The surface we are looking at belongs to a DUF3515 domain-containing protein from Streptomyces. It takes in a short strand and its flanking loops, the beginning of a nearby helix, and the end of the chain. Across it lies a 78-residue minibinder.

Here is the target: MRVRYAVGAGALAVMVAASGWAWWARHDSDPRYGLRAAERASGPACTGLAGRWPGRLDGHRRERVDVTGAEAWGAGAVTARCGVTSPGPSADPCVSVNGVDWLLEQARSRQAGRKVLVSYGRSPAVEVTVSPGVRAVDTVLLDLSKAVAPMAQRSHCV

And here is the starting binder: DEDYAAMRQFIFAKLRQYREVLQDLLSDDERELFNDFFDALERGFYRYDHDDAGYRRLYRLFRDFVSDNFGITVGAPQ

In silico complex, binder last:
Amino acid sequence: MRVRYAVGAGALAVMVAASGWAWWARHDSDPRYGLRAAERASGPACTGLAGRWPGRLDGHRRERVDVTGAEAWGAGAVTARCGVTSPGPSADPCVSVNGVDWLLEQARSRQAGRKVLVSYGRSPAVEVTVSPGVRAVDTVLLDLSKAVAPMAQRSHCV
Amino acid sequence: DEDYAAMRQFIFAKLRQYREVLQDLLSDDERELFNDFFDALERGFYRYDHDDAGYRRLYRLFRDFVSDNFGITVGAPQ
Repeated sequence: MRVRYAVGAGALAVMVAASGWAWWARHDSDPRYGLRAAERASGPACTGLAGRWPGRLDGHRRERVDVTGAEAWGAGAVTARCGVTSPGPSADPCVSVNGVDWLLEQARSRQAGRKVLVSYGRSPAVEVTVSPGVRAVDTVLLDLSKAVAPMAQRSHCV
Repeated sequence: DEDYAAMRQFIFAKLRQYREVLQDLLSDDERELFNDFFDALERGFYRYDHDDAGYRRLYRLFRDFVSDNFGITVGAPQ
């Protein structure tokens, strides 16, 4: 009796999981790089950014991903997602490169095992991740800053 | 006073935080230059006046070096 109910419960869990998987597939993701479209990826700021992504970052070639508002370079050595929620003030360090303020989210960086940087003061924000194998992260940010700079900015790091 | 000791600790904690960030962003040659600078700054800390003016000079020296040599400005989100 209980074995048959457990099997029936397992079948329902599989159908719910399959429905959730189909929902995830429709929501713009690429599991190769752990990328998912950000909440505001389809907005005009991110649509404009899509035409400005550099073809190369510190020698790493651009690789188009099937994720709205996202891009990858060098087999995922660098990833970018446009349309994330702008970070508020925090204790995390901010670096300004080529006129763009980047917030290094230290807790997320430790958890991800790679650097997580989010543009500060622009809405929506751009989230960048950088693999530990990238030697000149400042060069990557310099070029990404050129793409991000046209996005409206309302606050700055000081 | 005790307020200045606490402010000194806070200022160096921030400078060491920025040191860690910059070491992660810089190339090997840039990192070597920065480490030499930061070691000299830390060795010379006791030569600064331990008041608001002295701490502003220390911070300005750090920011100017980083900006002049690497084109990076360090700060805090507001």

Every structure and every effect on binding that follows is computed, and none is measured. Residues numbered up to 78 are the binder's, and all the higher numbers belong to the target. At the outset, the binder's first helix rests on P93, V95, K115 and V137, its second helix comes near R135 and D138, and its tail runs along C94 and S96. Each step makes one change to the best design so far, which we call the incumbent.

We begin with L25F. This leucine in the first helix packs against V95 and V137, while its backbone hydrogen-bonds to the backbone of V137 and D138. The result is a predicted loss. Phenylalanine keeps those contacts and reaches L117 and L141 too, but elsewhere D28 loses its salt bridge to R135 and P77 leaves P89. The ring may be bulky enough to shift the binder.

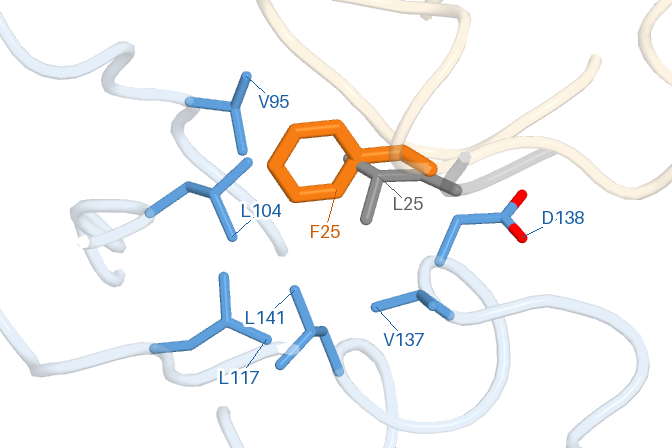
L25F near V95, L117, V137 and L141, with the old side chain gray, the new one orange and target residues blue. Dashes in these pictures mark polar contacts in a single prediction; some don't hold up in repeat predictions, and the text doesn't count them.

Next comes E30K, in the second helix, where the glutamate sits close to another negative charge, the target's D138. Predicted affinity rises. The lysine forms a salt bridge with D138, and the binder's L26 now rests against that aspartate as well. Turning a repulsion into an attraction is the likely reason, and K30 goes into the incumbent.

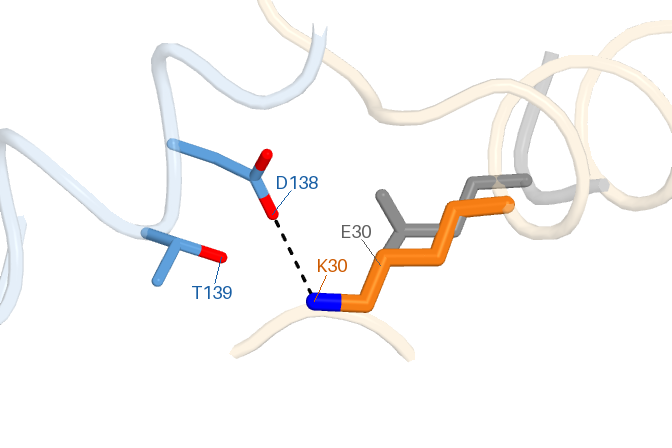
E30K beside the target's D138 and T139.

With L25Q we return to the leucine lying on V95 and V137. The change is computed to be strongly unfavorable, and the binder no longer has a reliable predicted placement. Glutamine is close to leucine in size, so the trouble is probably its polar amide, which is costly to bury against valines.

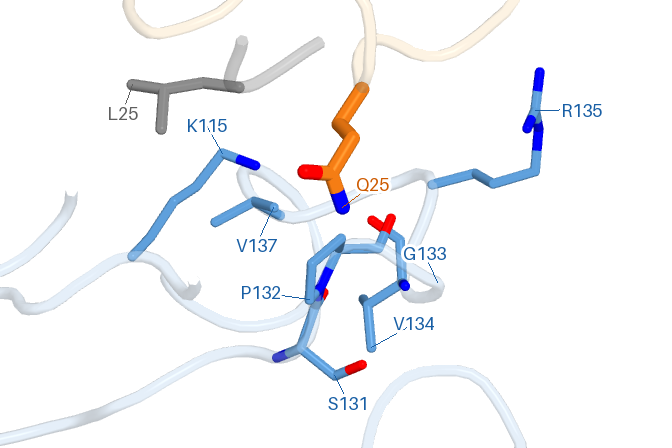
L25Q laid onto the earlier design's pose, near K115, R135 and V137.

D28N takes the charge off a second-helix aspartate that pairs with R135. Predicted affinity hardly moves, and we keep the aspartate. The asparagine only grazes R135, so the salt bridge seems to be worth little, as is common for charge pairs exposed to water.

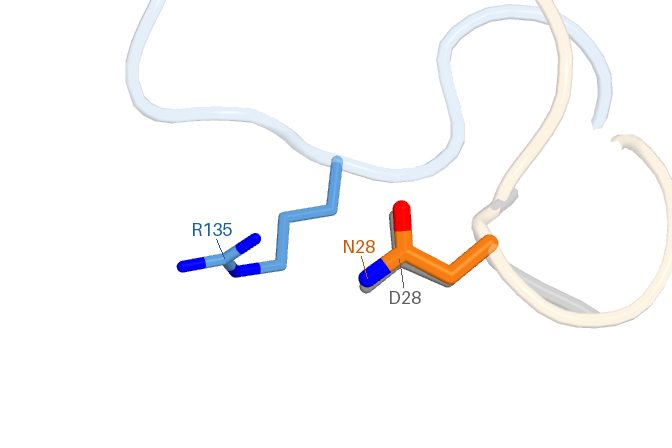
D28N with the target's R135.

Now to the tail, for T73K. The threonine meets the target through a backbone hydrogen bond with the backbone of S96. This gives a predicted gain, and K73 is carried forward. The lysine makes the same bond and nothing more. The new contacts appear in the first helix, where Q17 hydrogen-bonds to the backbone of A91, and both Q17 and Y18 settle on P93. The binder may be seating itself differently, though the contacts at position 73 do not tell us why.

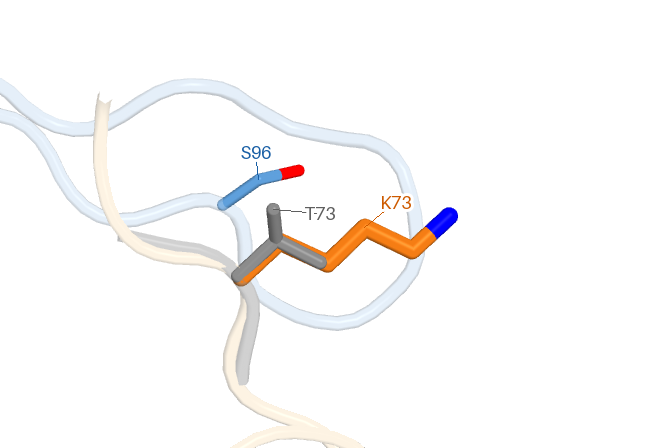
T73K with the target's S96.

V21M lengthens a first-helix side chain that, in this incumbent, touches P93 and L104. Here predicted affinity falls. Methionine adds a contact with V95, but Y18 loses a hydrogen bond to the backbone of C94, and L26 comes away from D138. Perhaps the longer chain props the helix out of position, so we stay with valine.

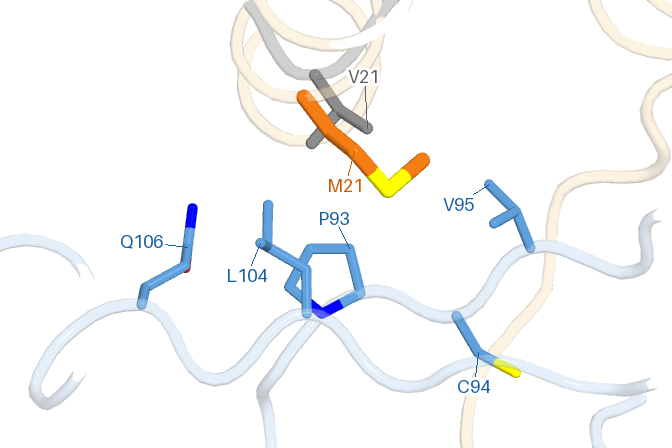
V21M among P93, V95 and L104.

L25I changes the branching of the leucine on V95 and V137 while keeping its size. The predicted outcome is a draw, and leucine stays. Isoleucine retains both valine contacts and the backbone bonds, which suggests that a similar hydrocarbon will do. Y18 again loses its bond to C94, and I72 leaves V95, at no evident net cost.

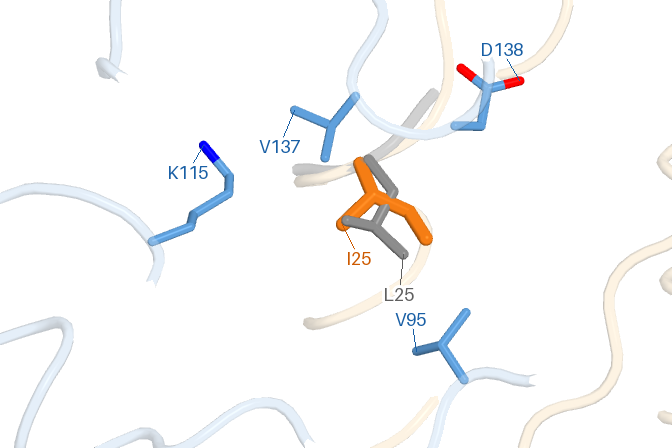
L25I with V95, K115, V137 and D138.

Back in the tail, G75P replaces a glycine whose backbone hydrogen-bonds to that of C94. The change is computed to be favorable. Proline has no amide hydrogen to donate, and the bond disappears, but its ring packs against C94 and V158. Meanwhile L25 slips off V95. The new packing, along with a stiffer tail, plausibly outweighs what is given up. The incumbent now carries K30, K73 and P75.

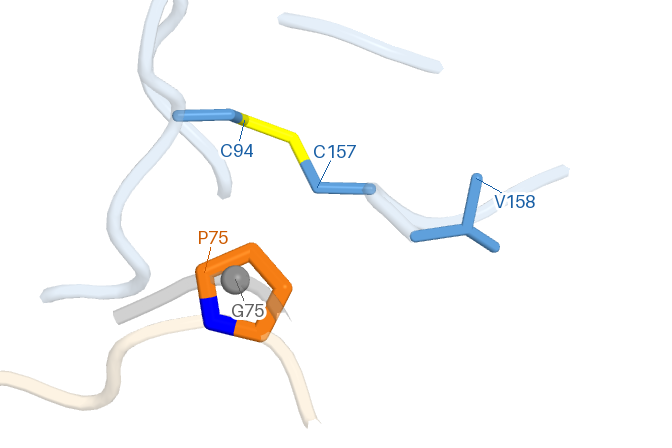
G75P against C94, C157 and V158.

K30P puts a proline in the second helix, in place of the lysine paired with D138. We get a predicted loss, and keep the lysine. The proline makes no lasting contact with the target, and new contacts elsewhere, V21 with L104 and both D24 and L25 with K115, do not compensate. The missing salt bridge is the simplest explanation, though proline may also disturb the helix.

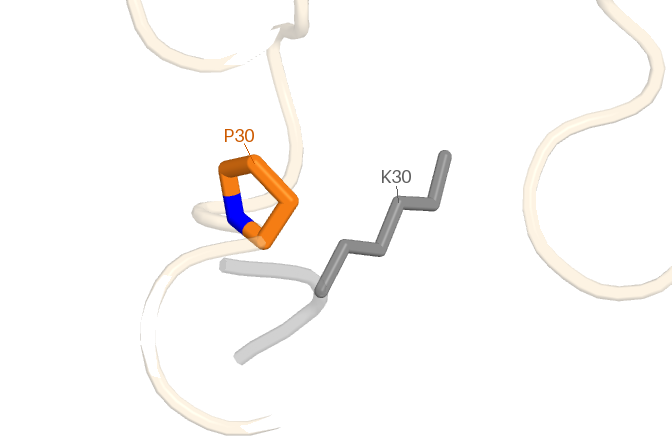
K30P, with the old binder laid onto the new pose and no target residue close enough to draw.

K73E reverses the charge on the tail residue whose backbone bonds to S96. Predicted affinity holds about level. Glutamate keeps that bond and also leans on S96, while D24 picks up a salt bridge with K115. So the earlier gain from lysine probably owes little to its positive charge. K73 remains.

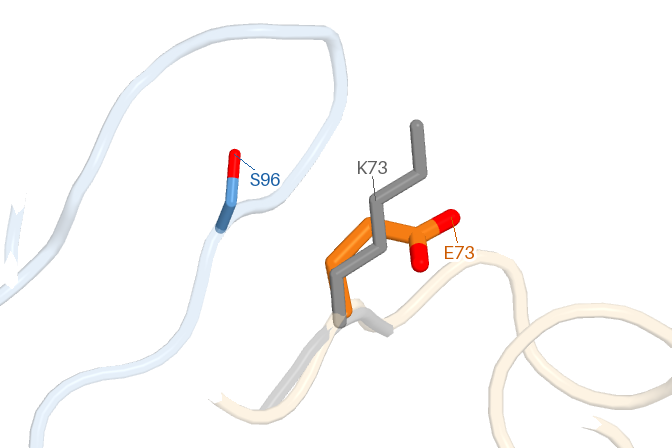
K73E with the target's S96.

In the loop between the first two helices, S27P replaces a serine resting on A136. There is neither a predicted gain nor a predicted loss, so serine stays. Proline rests on the same alanine, and this turn apparently accommodates the ring without needing it.

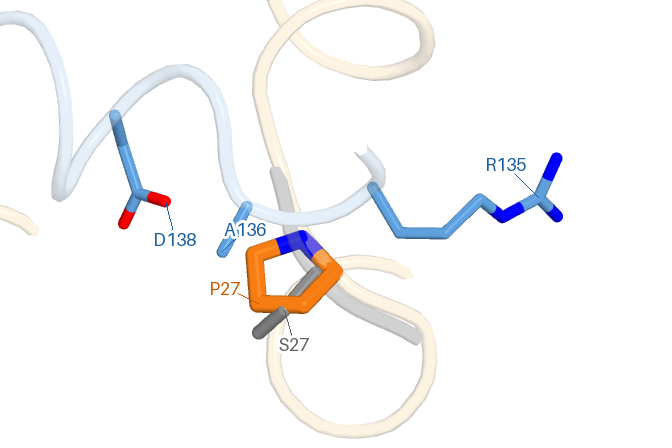
S27P near R135, A136 and D138.

K73R offers a different positive side chain where the lysine's backbone meets S96. The change is computed to be roughly neutral, and the incumbent stands. Arginine preserves the backbone bond. Lysine, glutamate and arginine thus behave alike, and their shared advantage may be a long chain that lacks threonine's branch next to the backbone.

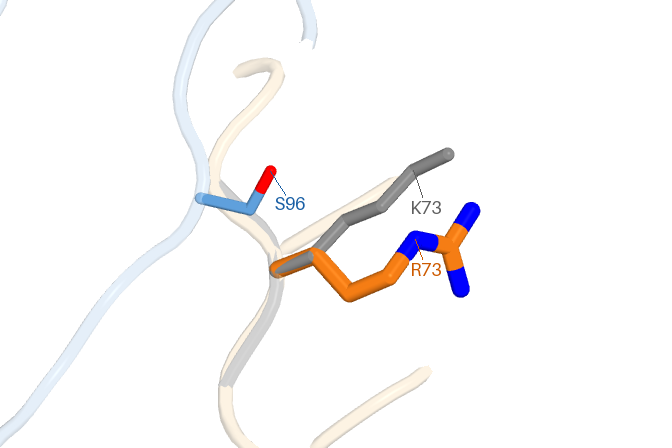
K73R with the target's S96.

We now see L25I on the incumbent that carries P75, where the leucine packs only on V137 and keeps its backbone bonds to V137 and D138. Predicted affinity is about the same. Isoleucine reproduces those contacts, D24 pairs with K115, and the backbone of S27 bonds to D138. The additions bring no clear benefit, and we keep leucine.

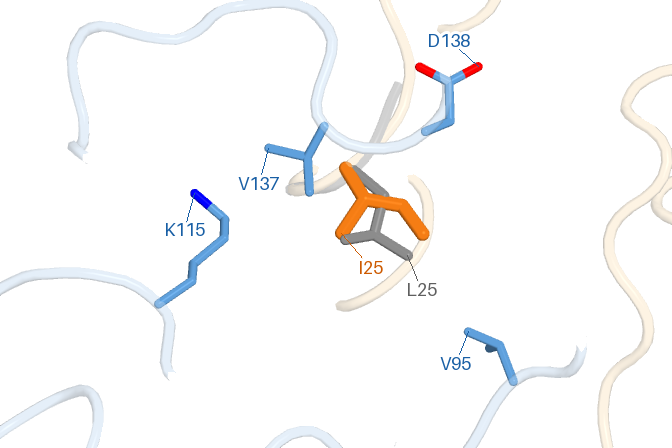
L25I in the P75 design, with V95, K115, V137 and D138.

L25R puts a long, charged side chain in place of that same leucine on V137. The predicted loss is large, and no dependable binding arrangement emerges. Although the acidic D138 is nearby, the side chain's surroundings are mostly nonpolar. As with glutamine, burying a polar group there is the probable cost.

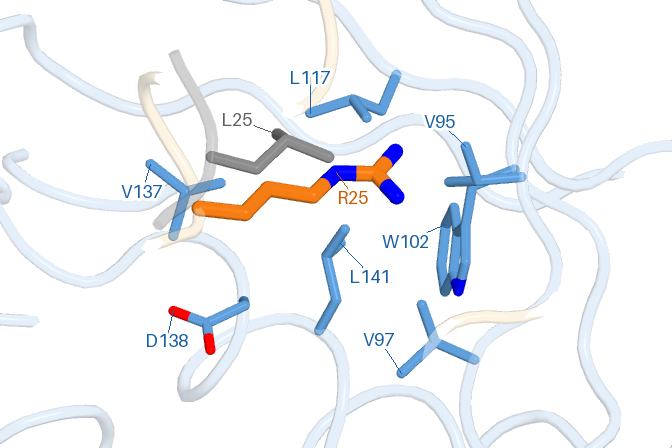
L25R laid onto the earlier design's pose, among V95, W102, L117, V137, D138 and L141.

One residue along, L26V shortens a loop leucine that lies against D138. Predicted affinity falls sharply. Valine only brushes R135 and D138, and the first helix rearranges its contacts: D24 leaves K115, L25 meets it, and V21 touches L104. Leucine's reach may matter, or it may shape the loop that positions L25 and K30, since one weakened contact hardly explains so large a drop.

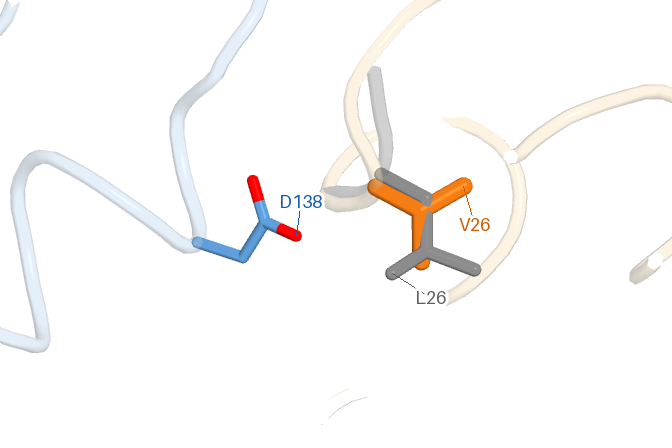
L26V with the target's D138.

D24A trims a first-helix aspartate that packs against K115. The computed effect is negligible, and the incumbent is unchanged. Alanine makes only glancing contact with K115 and V137, so the aspartate seems to contribute little.

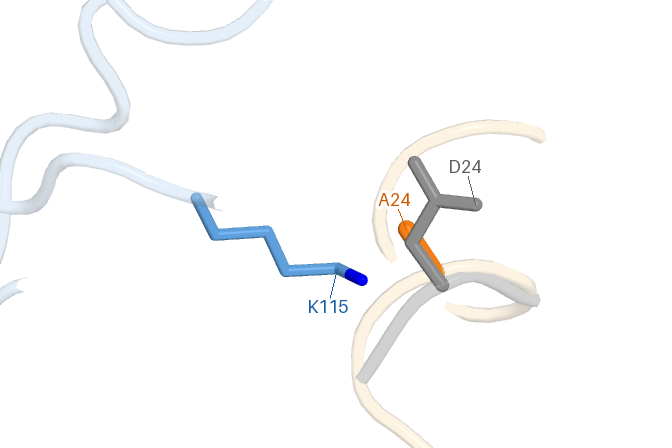
D24A with the target's K115.

Y18K replaces a first-helix tyrosine that covers P93 and V95 and hydrogen-bonds to the backbone of C94. This is computed to be highly unfavorable. Lysine finds no stable contact, Q17 lets go of A91 and P93, and P75 leaves C94, although L25 regains V95. Aromatic rings stack well on proline, and this one appears to brace its neighbors too. The tyrosine stays.

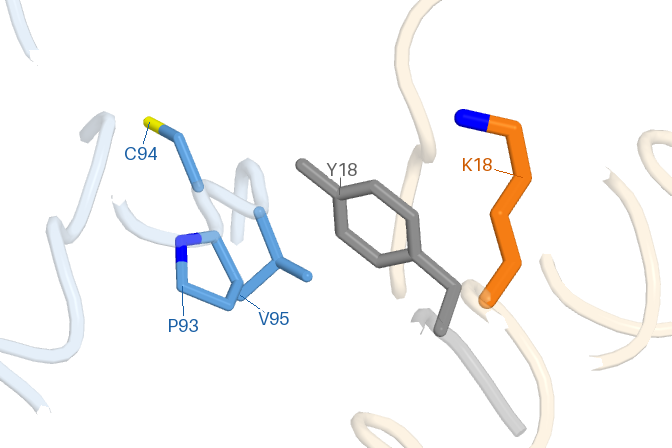
Y18K with P93, C94 and V95.

P75Y puts an aromatic ring in the tail, where proline packs on C94 and V158. The outcome is a predicted loss. Tyrosine touches C94, S96, D101 and C157 and hydrogen-bonds to D101, and K73 now packs on S96. But the V158 contact is gone, along with proline's restraint on the backbone, and those may matter more than the added reach.

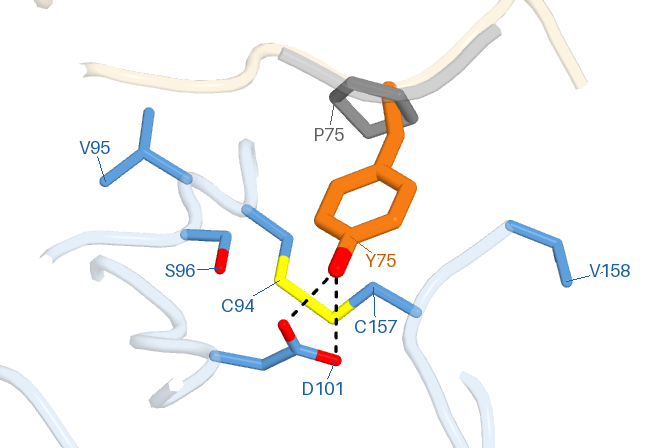
P75Y with C94, S96, D101, C157 and V158.

That leaves the design carrying E30K, T73K and G75P as the best overall, with a large predicted gain over the start and a confidently modelled interface.

Its sequence is: DEDYAAMRQFIFAKLRQYREVLQDLLSDDKRELFNDFFDALERGFYRYDHDDAGYRRLYRLFRDFVSDNFGIKVPAPQ

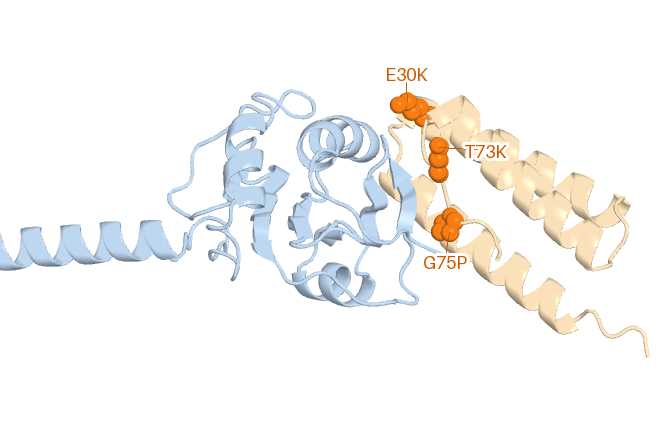
The whole final complex, with the target pale blue, the binder pale orange and the side chains that differ from the start as orange spheres.

So what does this target want from a binder? The predictions favor a well-fitted nonpolar core. At binder position 18, that means tyrosine over P93 and V95, with the compact V21 beside it on P93. Position 25 calls for leucine or isoleucine against V137, with its backbone bonded to V137 and D138. Around D138, they favor leucine at 26 and a positive lysine at 30. In the tail, they favor a backbone bond to S96 from a long residue of either charge at 73, and proline at 75 against C94 and V158. Positions 24, 27 and 28 each tolerate the substitution tried.

The predictions argue against polar or charged side chains at 25, lysine at 18, valine at 26, and glutamate or proline at 30. They also argue against extra bulk at 21, 25 and 75, where methionine, phenylalanine and tyrosine each touch more of the target and yet lower the predicted affinity.